Fitting a small helical binder to a PD-(D/E)XK nuclease domain

How does a small protein grip a surface that is oily in the middle and polar around the edge? That is the problem posed by this site on a PD-(D/E)XK nuclease domain-containing protein from Thermodesulfobacteriota. Aromatic and aliphatic side chains from helix and strands lie beside charged loops, so a partner must cover the former while leaving the latter with water or hydrogen bonds. All structures and outcomes here come from computation, and none has been tested by experiment.

The target sequence: HDWYRKTELSGYEGFYASIFYCYFTALGVEVRVEEAVSHGRLDMAVIFEGRCFLFEFKVVELEPEGKALEQIKARGYHEKYFDKCQNIYLIGVEFSKKERNIVGFEWEVVGD

The starting binder sequence: MSKSSKIVARIGLAILRHQARRNPSPTTRRLIGRLESELEAADDDDDPEAVRIADKFASFLERN

Predicted complex (target, then binder):
């Protein structure tokens, strides 16, 4: 289904997040969107062969700011997944309004 | 770069390259170049399972 049409993420964030949603669902992997967690709602989780890829998306004017990854870490969104996956990856993706493309892609491996 | 970071970097590159083909962006191209350099400089003791996973994601995007 069209995650983009069903979420409160409208405009730029919803559009760019849907690119990742479409990519992963087309691969046939498990995708969870707007996942309820202890201290809020994670934008997207992709679960594949014992690995959990946890995504947060943010829009920036032009240059990456690091806020998407910072939010996952600060809110502890990954804590729900400790007993679900062997590996957990926190991924912050930032989209530029000005260039209309991905300008930030940062990650942290939980347990490194 | 850790083996786990190589998985994420390869997935990221596949997506970034796909998006750069659809919409050229100078900042996106700099990001791609940075990730490529980090992977090229990394020690080559890759986990075969991690490589298989990353290649699965990359292959789909290259067909489209």
């Amino acid at each position: 289904h069209d995650w983009y049409r069903k979420t409160e993420l409208s405009g730029y964030e919803g559009f760019y997040a849907s690119i990742f949603y479409c990519y992963f669902t087309a691969l046939g992997v498990e995708v969870r969107v707007e996942e309820a967690v202890s201290h809020g709602r994670l934008d997207m989780a992709v679960i594949f062969e014992g690995r959990c890829f946890l995504f947060e998306f943010k829009v920036v004017e032009l240059e990456p700011e690091g806020k998407a990854l910072e939010q996952i870490k600060a809110r502890g969104y990954h804590e729900k997944y400790f007993d679900k996956c062997q590996n957990i990856y926190l991924i912050g993706v930032e989209f530029s309004k000005k260039e209309r493309n991905i300008v930030g892609f940062e990650w942290e491996v939980v347990g490194d | 770069m850790s083996k786990s970071s190589k998985i994420v970097a390869r997935i990221g590159l596949a997506i970034l390259r796909h998006q750069a083909r659809r919409n050229p962006s100078p900042t996106t191209r700099r990001l791609i170049g940075r990730l490529e350099s980090e992977l090229e400089a990394a020690d080559d003791d890759d986990d075969p399972e991690a490589v298989r996973i990353a290649d699965k994601f990359a292959s789909f995007l290259e067909r489209n």

The binder has three helices. The first lies across the target's strands and reaches its helix, the second runs beside the target's Val103 and Trp107, and the third covers the target's Tyr23, Leu27 and Phe48. Every substitution is in the binder, and each mutant is compared with the template, meaning the best design so far.

What happens with Ala9Ser in the first helix and Leu35Gln in the second? The modelled interaction gets weaker. Both original residues rest against the target's Trp107. Ser9 hardly reaches it, while Gln35 hydrogen bonds to it and leans on the target's Phe105. Binder Ser5 also loses its bond to Trp107. The indole ring probably prefers nonpolar neighbours here, and the starting design remains the template.

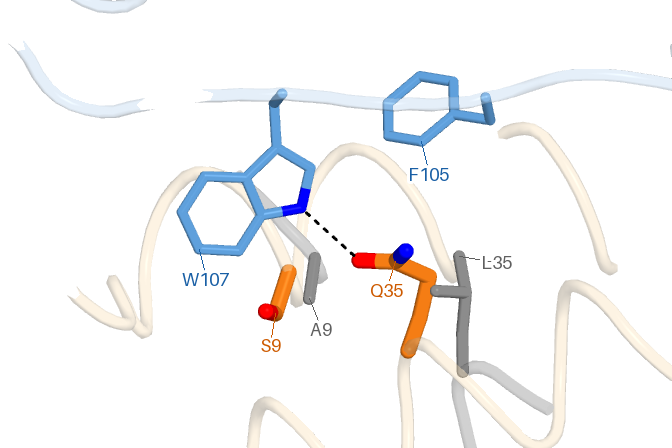
Ala9Ser and Leu35Gln near the target's Phe105 and Trp107, with old side chains gray, new ones orange and target residues blue. Here and below, any dashes link polar atoms that lie close in one sampled model; the text counts only contacts that most of the models share.

How about Ile11Ala and Ile15Gln, a turn apart on the first helix? Predicted affinity falls sharply. In the template, Ile11 meets the target's Phe24 and Phe53, and Ile15 meets its Phe20 and Tyr23. The mutant cannot be placed reliably, but shortening one side chain and making the other polar plausibly strips this aromatic patch of its cover.

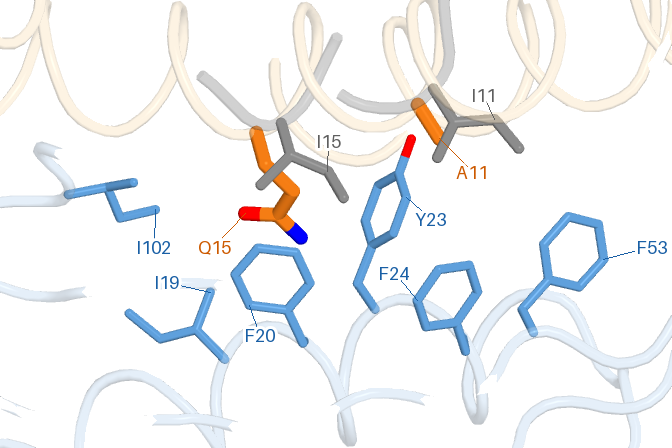
Ile11Ala and Ile15Gln with the target's Phe20, Tyr23, Phe24 and Phe53.

What follows from Gln19Met in the first helix and Glu49Gln in the third? The mutant is far less likely to bind, by the model. Gln19 had a backbone hydrogen bond with the target's Asn101, and binder Glu49 sat near the target's own Glu49. Removing a like charge might sound helpful, but no dependable arrangement emerges to show what either new residue does.

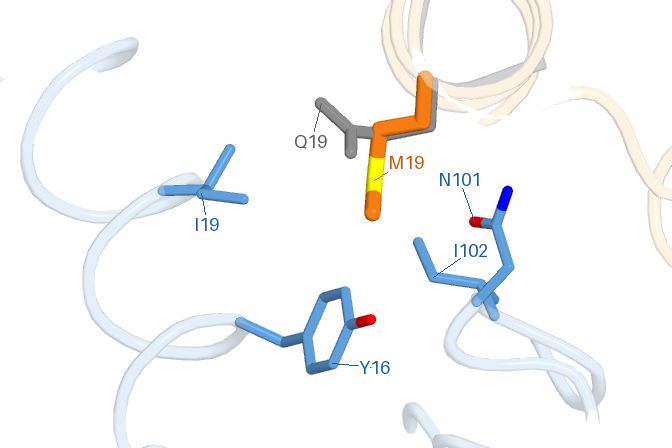
Gln19Met with the target's Ile19, Asn101 and Ile102.

And if we put leucine near both ends of the binder, with Ser4Leu and Phe60Leu? This is predicted to diminish binding greatly. Ser4 lay against the target's Tyr89 and Val109, and Phe60 against its Ala26 and Leu27. Leucine adds bulk at one site and removes a ring at the other, and with the mutant's placement uncertain we cannot separate the two.

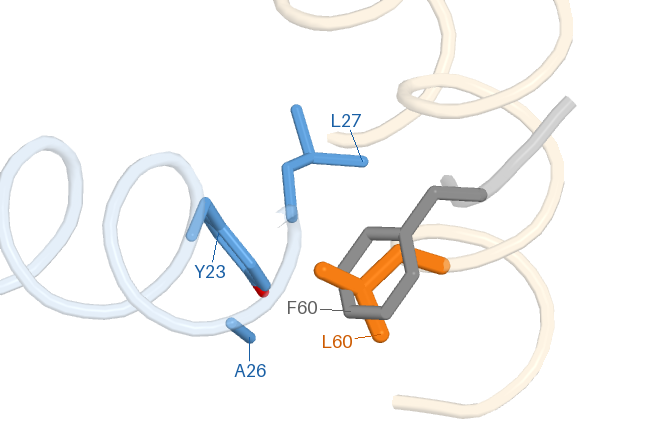
Phe60Leu beside the target's Tyr23, Ala26 and Leu27.

What do two tryptophans, Gly12Trp and Phe57Trp, bring to the first and third helices? The modelled interaction gets much weaker, and no credible complex results. Gly12 only grazed the target's Phe105, while Phe57 nestled among its Tyr23, Phe24 and Leu27. A large indole at either position could hold the two proteins apart.

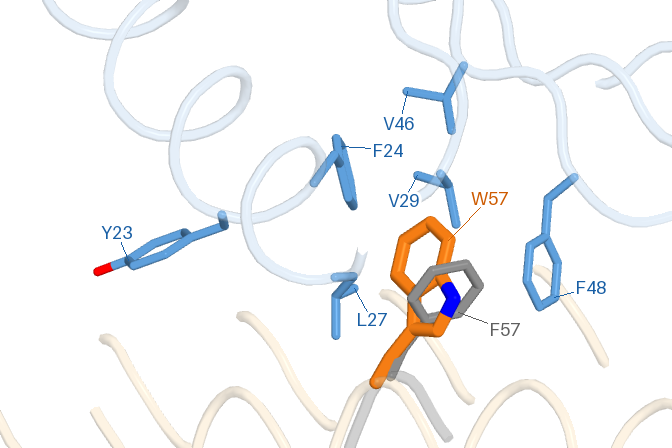
Phe57Trp with the target's Tyr23, Phe24, Leu27 and Val46.

Suppose Gln19Met is paired with Asn23Leu, in the loop after the first helix? Predicted affinity drops steeply. Met19 settles against the target's Ile19 and Ile102 but loses the bond to its Asn101. Leu23 keeps a backbone bond to Asn101 and touches the target's Arg100, yet cannot replace asparagine's hydrogen bonds to the backbone of Glu99 and Arg100. Extra greasy contact seems poor compensation on this polar loop.

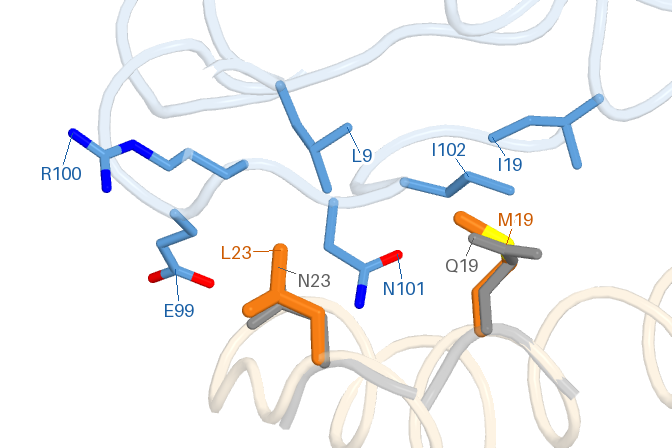
Gln19Met and Asn23Leu with the target's Glu99, Arg100, Asn101 and Ile102.

What comes of Lys56Arg and Phe60Gly, both in the third helix? The pair is predicted to boost binding, and both substitutions enter the template. Lys56 scarcely met the target's Leu27 and Phe48, whereas Arg56 hydrogen bonds to the Leu27 backbone and lies against Phe48. Gly60 gives up most of the ring's contact with the target's Ala26 and Leu27. Arginine's flat, hydrogen-donating tip is an appealing explanation, though removing the ring may also contribute.

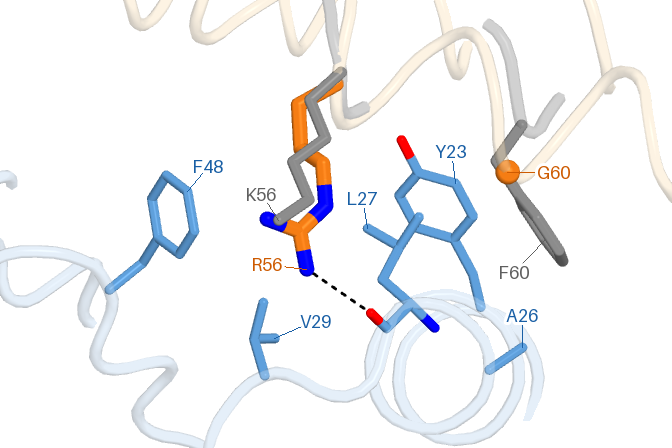
Lys56Arg and Phe60Gly with the target's Ala26, Leu27 and Phe48.

How does this template respond to Ile7Val in the first helix and Glu38His in the second? It becomes much less likely to bind, by the model. Val7 still meets the target's Phe53. His38 rests on the target's Trp107, which the glutamate only brushed, while binder Ser5 loses its packing there. These modest shifts do not explain so large a change.

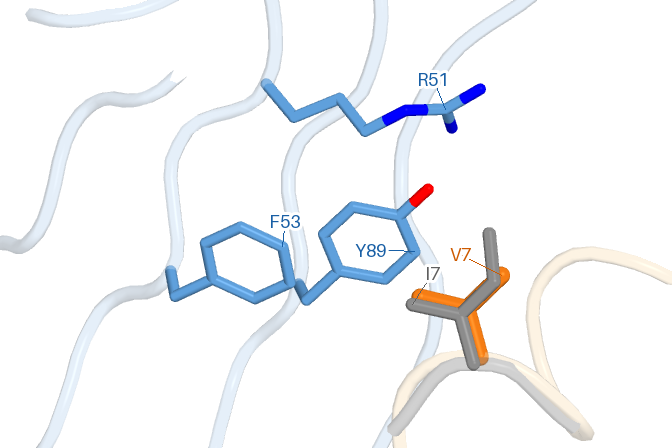
Ile7Val with the target's Arg51, Phe53 and Tyr89.

What about Glu49Gln with Ile53Thr, along the third helix? Predicted affinity falls a long way. In this template, binder Glu49 forms a salt bridge with the target's Arg51, despite the target's Glu49 nearby. Neutral Gln49 makes little contact with either. Thr53 keeps isoleucine's contact with the target's Phe48 but not with Arg51. Both substitutions thus retreat from that arginine, a plausible source of the loss.

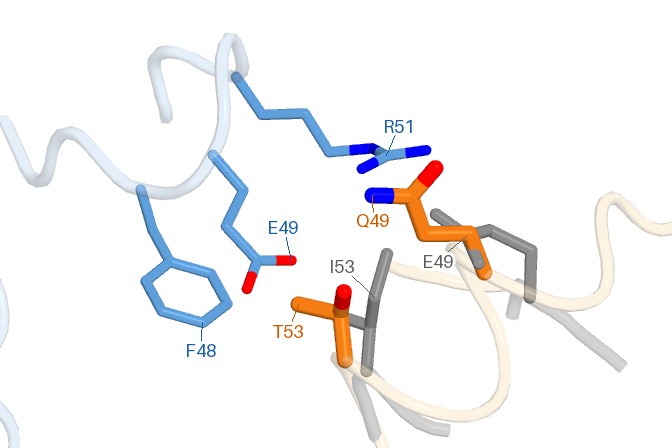
Glu49Gln and Ile53Thr with the target's Phe48, Glu49 and Arg51.

Where do Ile7Ala and Arg56Pro take us? The modelled interaction weakens greatly. Ala7 no longer reaches the target's Phe53. Pro56 touches the target's Leu27 but gives up the hydrogen bond and the contact with Phe48, and neighbouring binder Phe57 loses its packing on the target's Phe24. Proline may also distort the third helix, since it lacks a backbone NH.

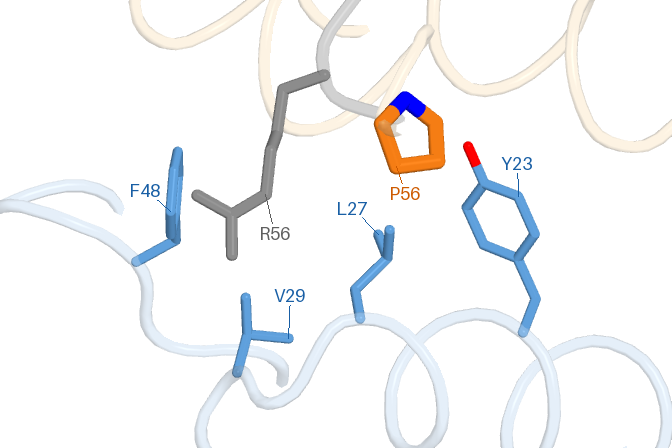
Arg56Pro with the target's Leu27, Val29 and Phe48.

What is the effect of Leu61Phe and Asn64Ser, at the binder's C-terminal end? Predicted affinity stays about level, and the template is kept. Phe61 sits against the target's Tyr23 just as leucine did, and Ser64 only skims that ring, where asparagine had no lasting contact. Either hydrophobic residue appears to serve at position 61.

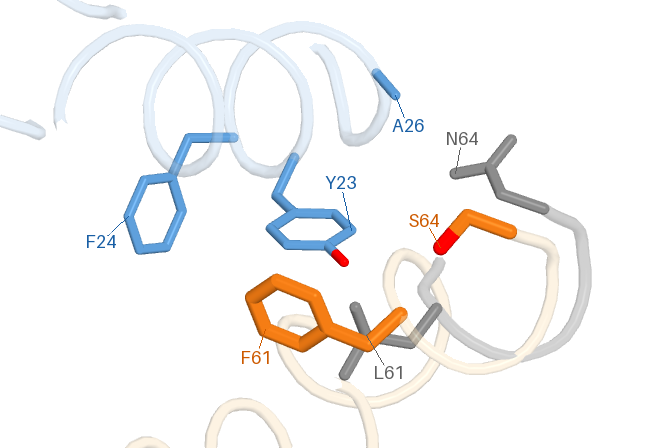
Leu61Phe and Asn64Ser with the target's Tyr23, Phe24 and Ala26.

Now what of Ile53Gln and Arg56Tyr, in the third helix? They are predicted to diminish binding. Gln53 keeps isoleucine's contacts and adds hydrogen bonds to the target's Glu49 and Arg51. Tyr56 preserves both the bond to the target's Leu27 backbone and the contact with Phe48. Across the interface, however, binder Gln19 and Ser25 lose contacts with the target's Asn101. Local gains may come at the price of the fit elsewhere.

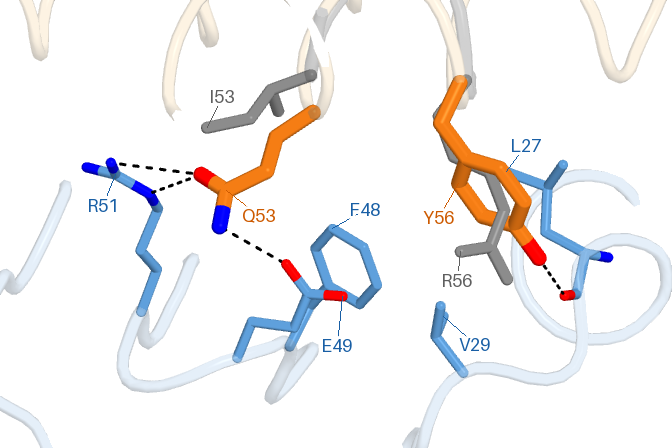
Ile53Gln and Arg56Tyr with the target's Leu27, Phe48, Glu49 and Arg51.

What if Ser5Trp and Asn23Tyr place aromatic rings at either end of the first helix? The mutant is far less likely to bind, by the model, and its position is unresolved. Ser5 had hydrogen bonded to the target's Trp107, and Asn23 to the backbone of its Glu99 and Arg100. Bulky rings probably cannot reproduce such short-range polar contacts.

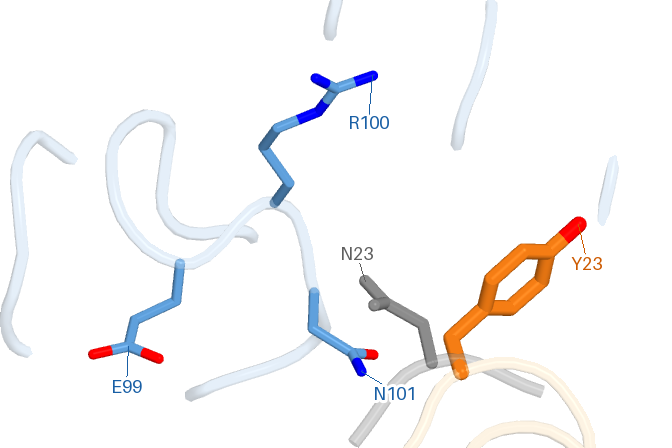
Asn23Tyr with the target's Glu99, Arg100 and Asn101.

How do Gly12Phe in the first helix and Arg34Ile in the second fare? Predicted affinity plunges, with no trustworthy structure to inspect. Both original residues made only glancing contact with the target's Phe105. As with tryptophan earlier, a ring at position 12 may simply have no room, although neither was tried alone.

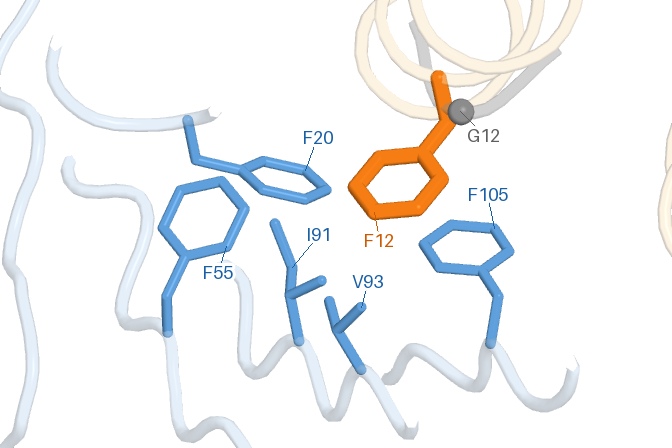
Gly12Phe with the target's Phe20, Phe55, Ile91 and Phe105.

What happens when Ser5Asp accompanies Leu35Trp? The modelled interaction gets weaker. Asp5 keeps serine's hydrogen bond to the target's Trp107 but not its packing, and Trp35 lies on that ring as leucine did. Binder Val8 and Leu31 lose contact with the target's Phe105 and Gly104, respectively, suggesting that the new charge or bulk loosens the fit along this strand.

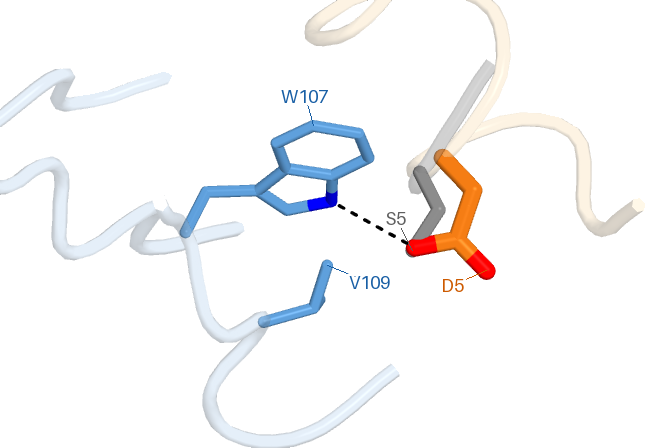
Ser5Asp beside the target's Trp107 and Val109.

And Ser4Asn in the first helix, with Ser25Thr in the following loop? Predicted affinity rises, and both are carried into the template. Asn4 retains serine's packing on the target's Tyr89 and Val109 and adds a hydrogen bond to Tyr89. Thr25 loses serine's bond to the target's Glu99. Meanwhile, binder His18 and Arg22 engage the target's Tyr23, and Gln19 gains another bond to its Asn101. The benefit may lie in Asn4, in this wider settling of the first helix, or in both.

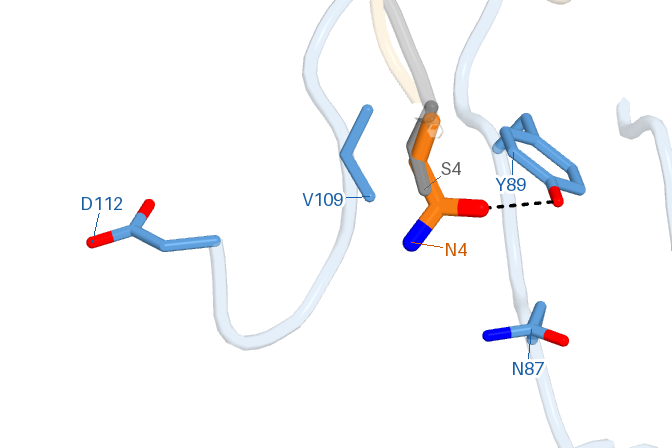
Ser4Asn with the target's Asn87, Tyr89 and Val109.

What do Gly12Arg and Arg56Ile do to this template? They are predicted to diminish binding severely. The binder shifts, and neither new residue holds on to the target. The bond from position 56 to the target's Leu27 disappears, as do contacts from binder Ser5 and Ala9 to Trp107 and from Val8 to Ile91 on the target. Crowding at position 12 is again a suspect, alongside the loss of Arg56.

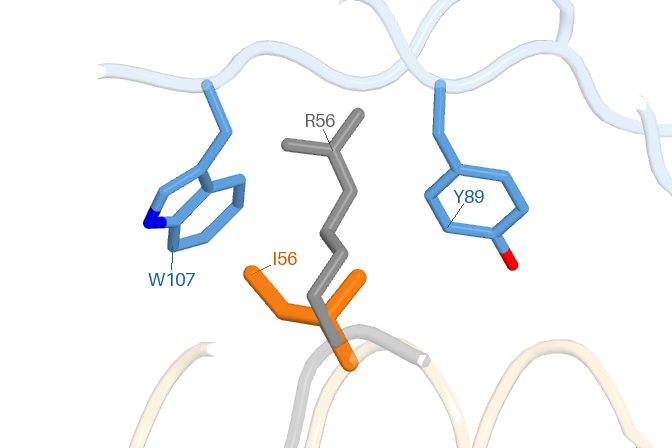
Arg56Ile, with the template superimposed on the mutant and the target's Tyr89 and Trp107 drawn.

What about Arg22Asn in the first helix and Arg34Glu in the second? The modelled interaction is essentially unchanged, so the template stands. Asn22 loses arginine's hydrogen bond to the target's Tyr23, and position 34 makes no sustained contact with either charge. That peripheral bond appears dispensable.

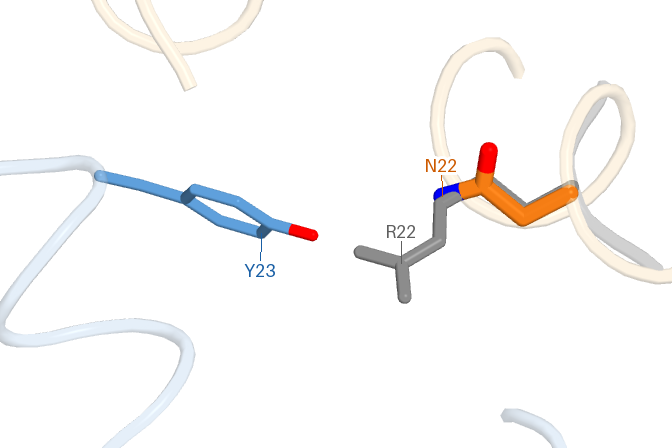
Arg22Asn beside the target's Tyr23.

The best design overall carries Ser4Asn, Ser25Thr, Lys56Arg and Phe60Gly. It is predicted to bind better than the starting design, with a confidently modelled interface.

Its sequence: MSKNSKIVARIGLAILRHQARRNPTPTTRRLIGRLESELEAADDDDDPEAVRIADRFASGLERN

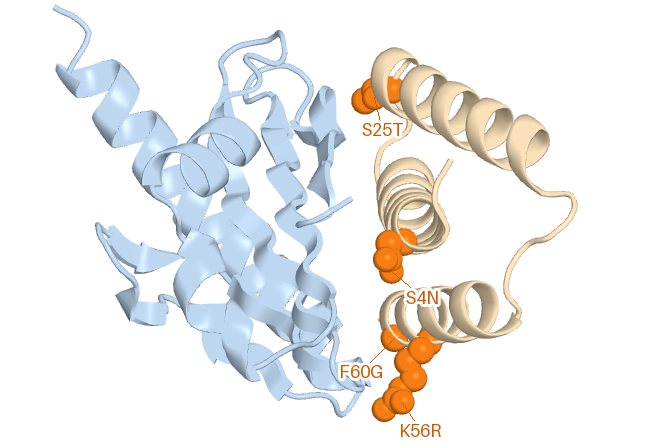
The whole final complex, with the target pale blue, the binder pale orange and side chains that differ from the start shown as orange spheres.

So what does this target want? Since substitutions came in pairs, each lesson is an inference. The predictions favor a closely fitted hydrophobic centre: binder Ile7, Ile11, Ile15 and Phe57 over the target's Phe20, Phe24 and Phe53, Val8, Ala9 and Leu35 around its Trp107, and Ile53 on its Phe48. They favor glycine at binder position 12, accept leucine or phenylalanine at 61, and need no ring at 60.

Around that centre, they favor well-placed polar groups: binder Asn4 at the target's Tyr89, Ser5 at its Trp107, Gln19 and Asn23 along its Glu99 to Asn101 stretch, Glu49 facing its Arg51, and Arg56 reaching its Leu27 backbone. They disfavor adding bulk at position 12, trimming the central isoleucines, and trading the amides at 19 and 23 for hydrophobic or aromatic side chains. A new hydrogen bond appears worthwhile only when the rest of the fit survives it.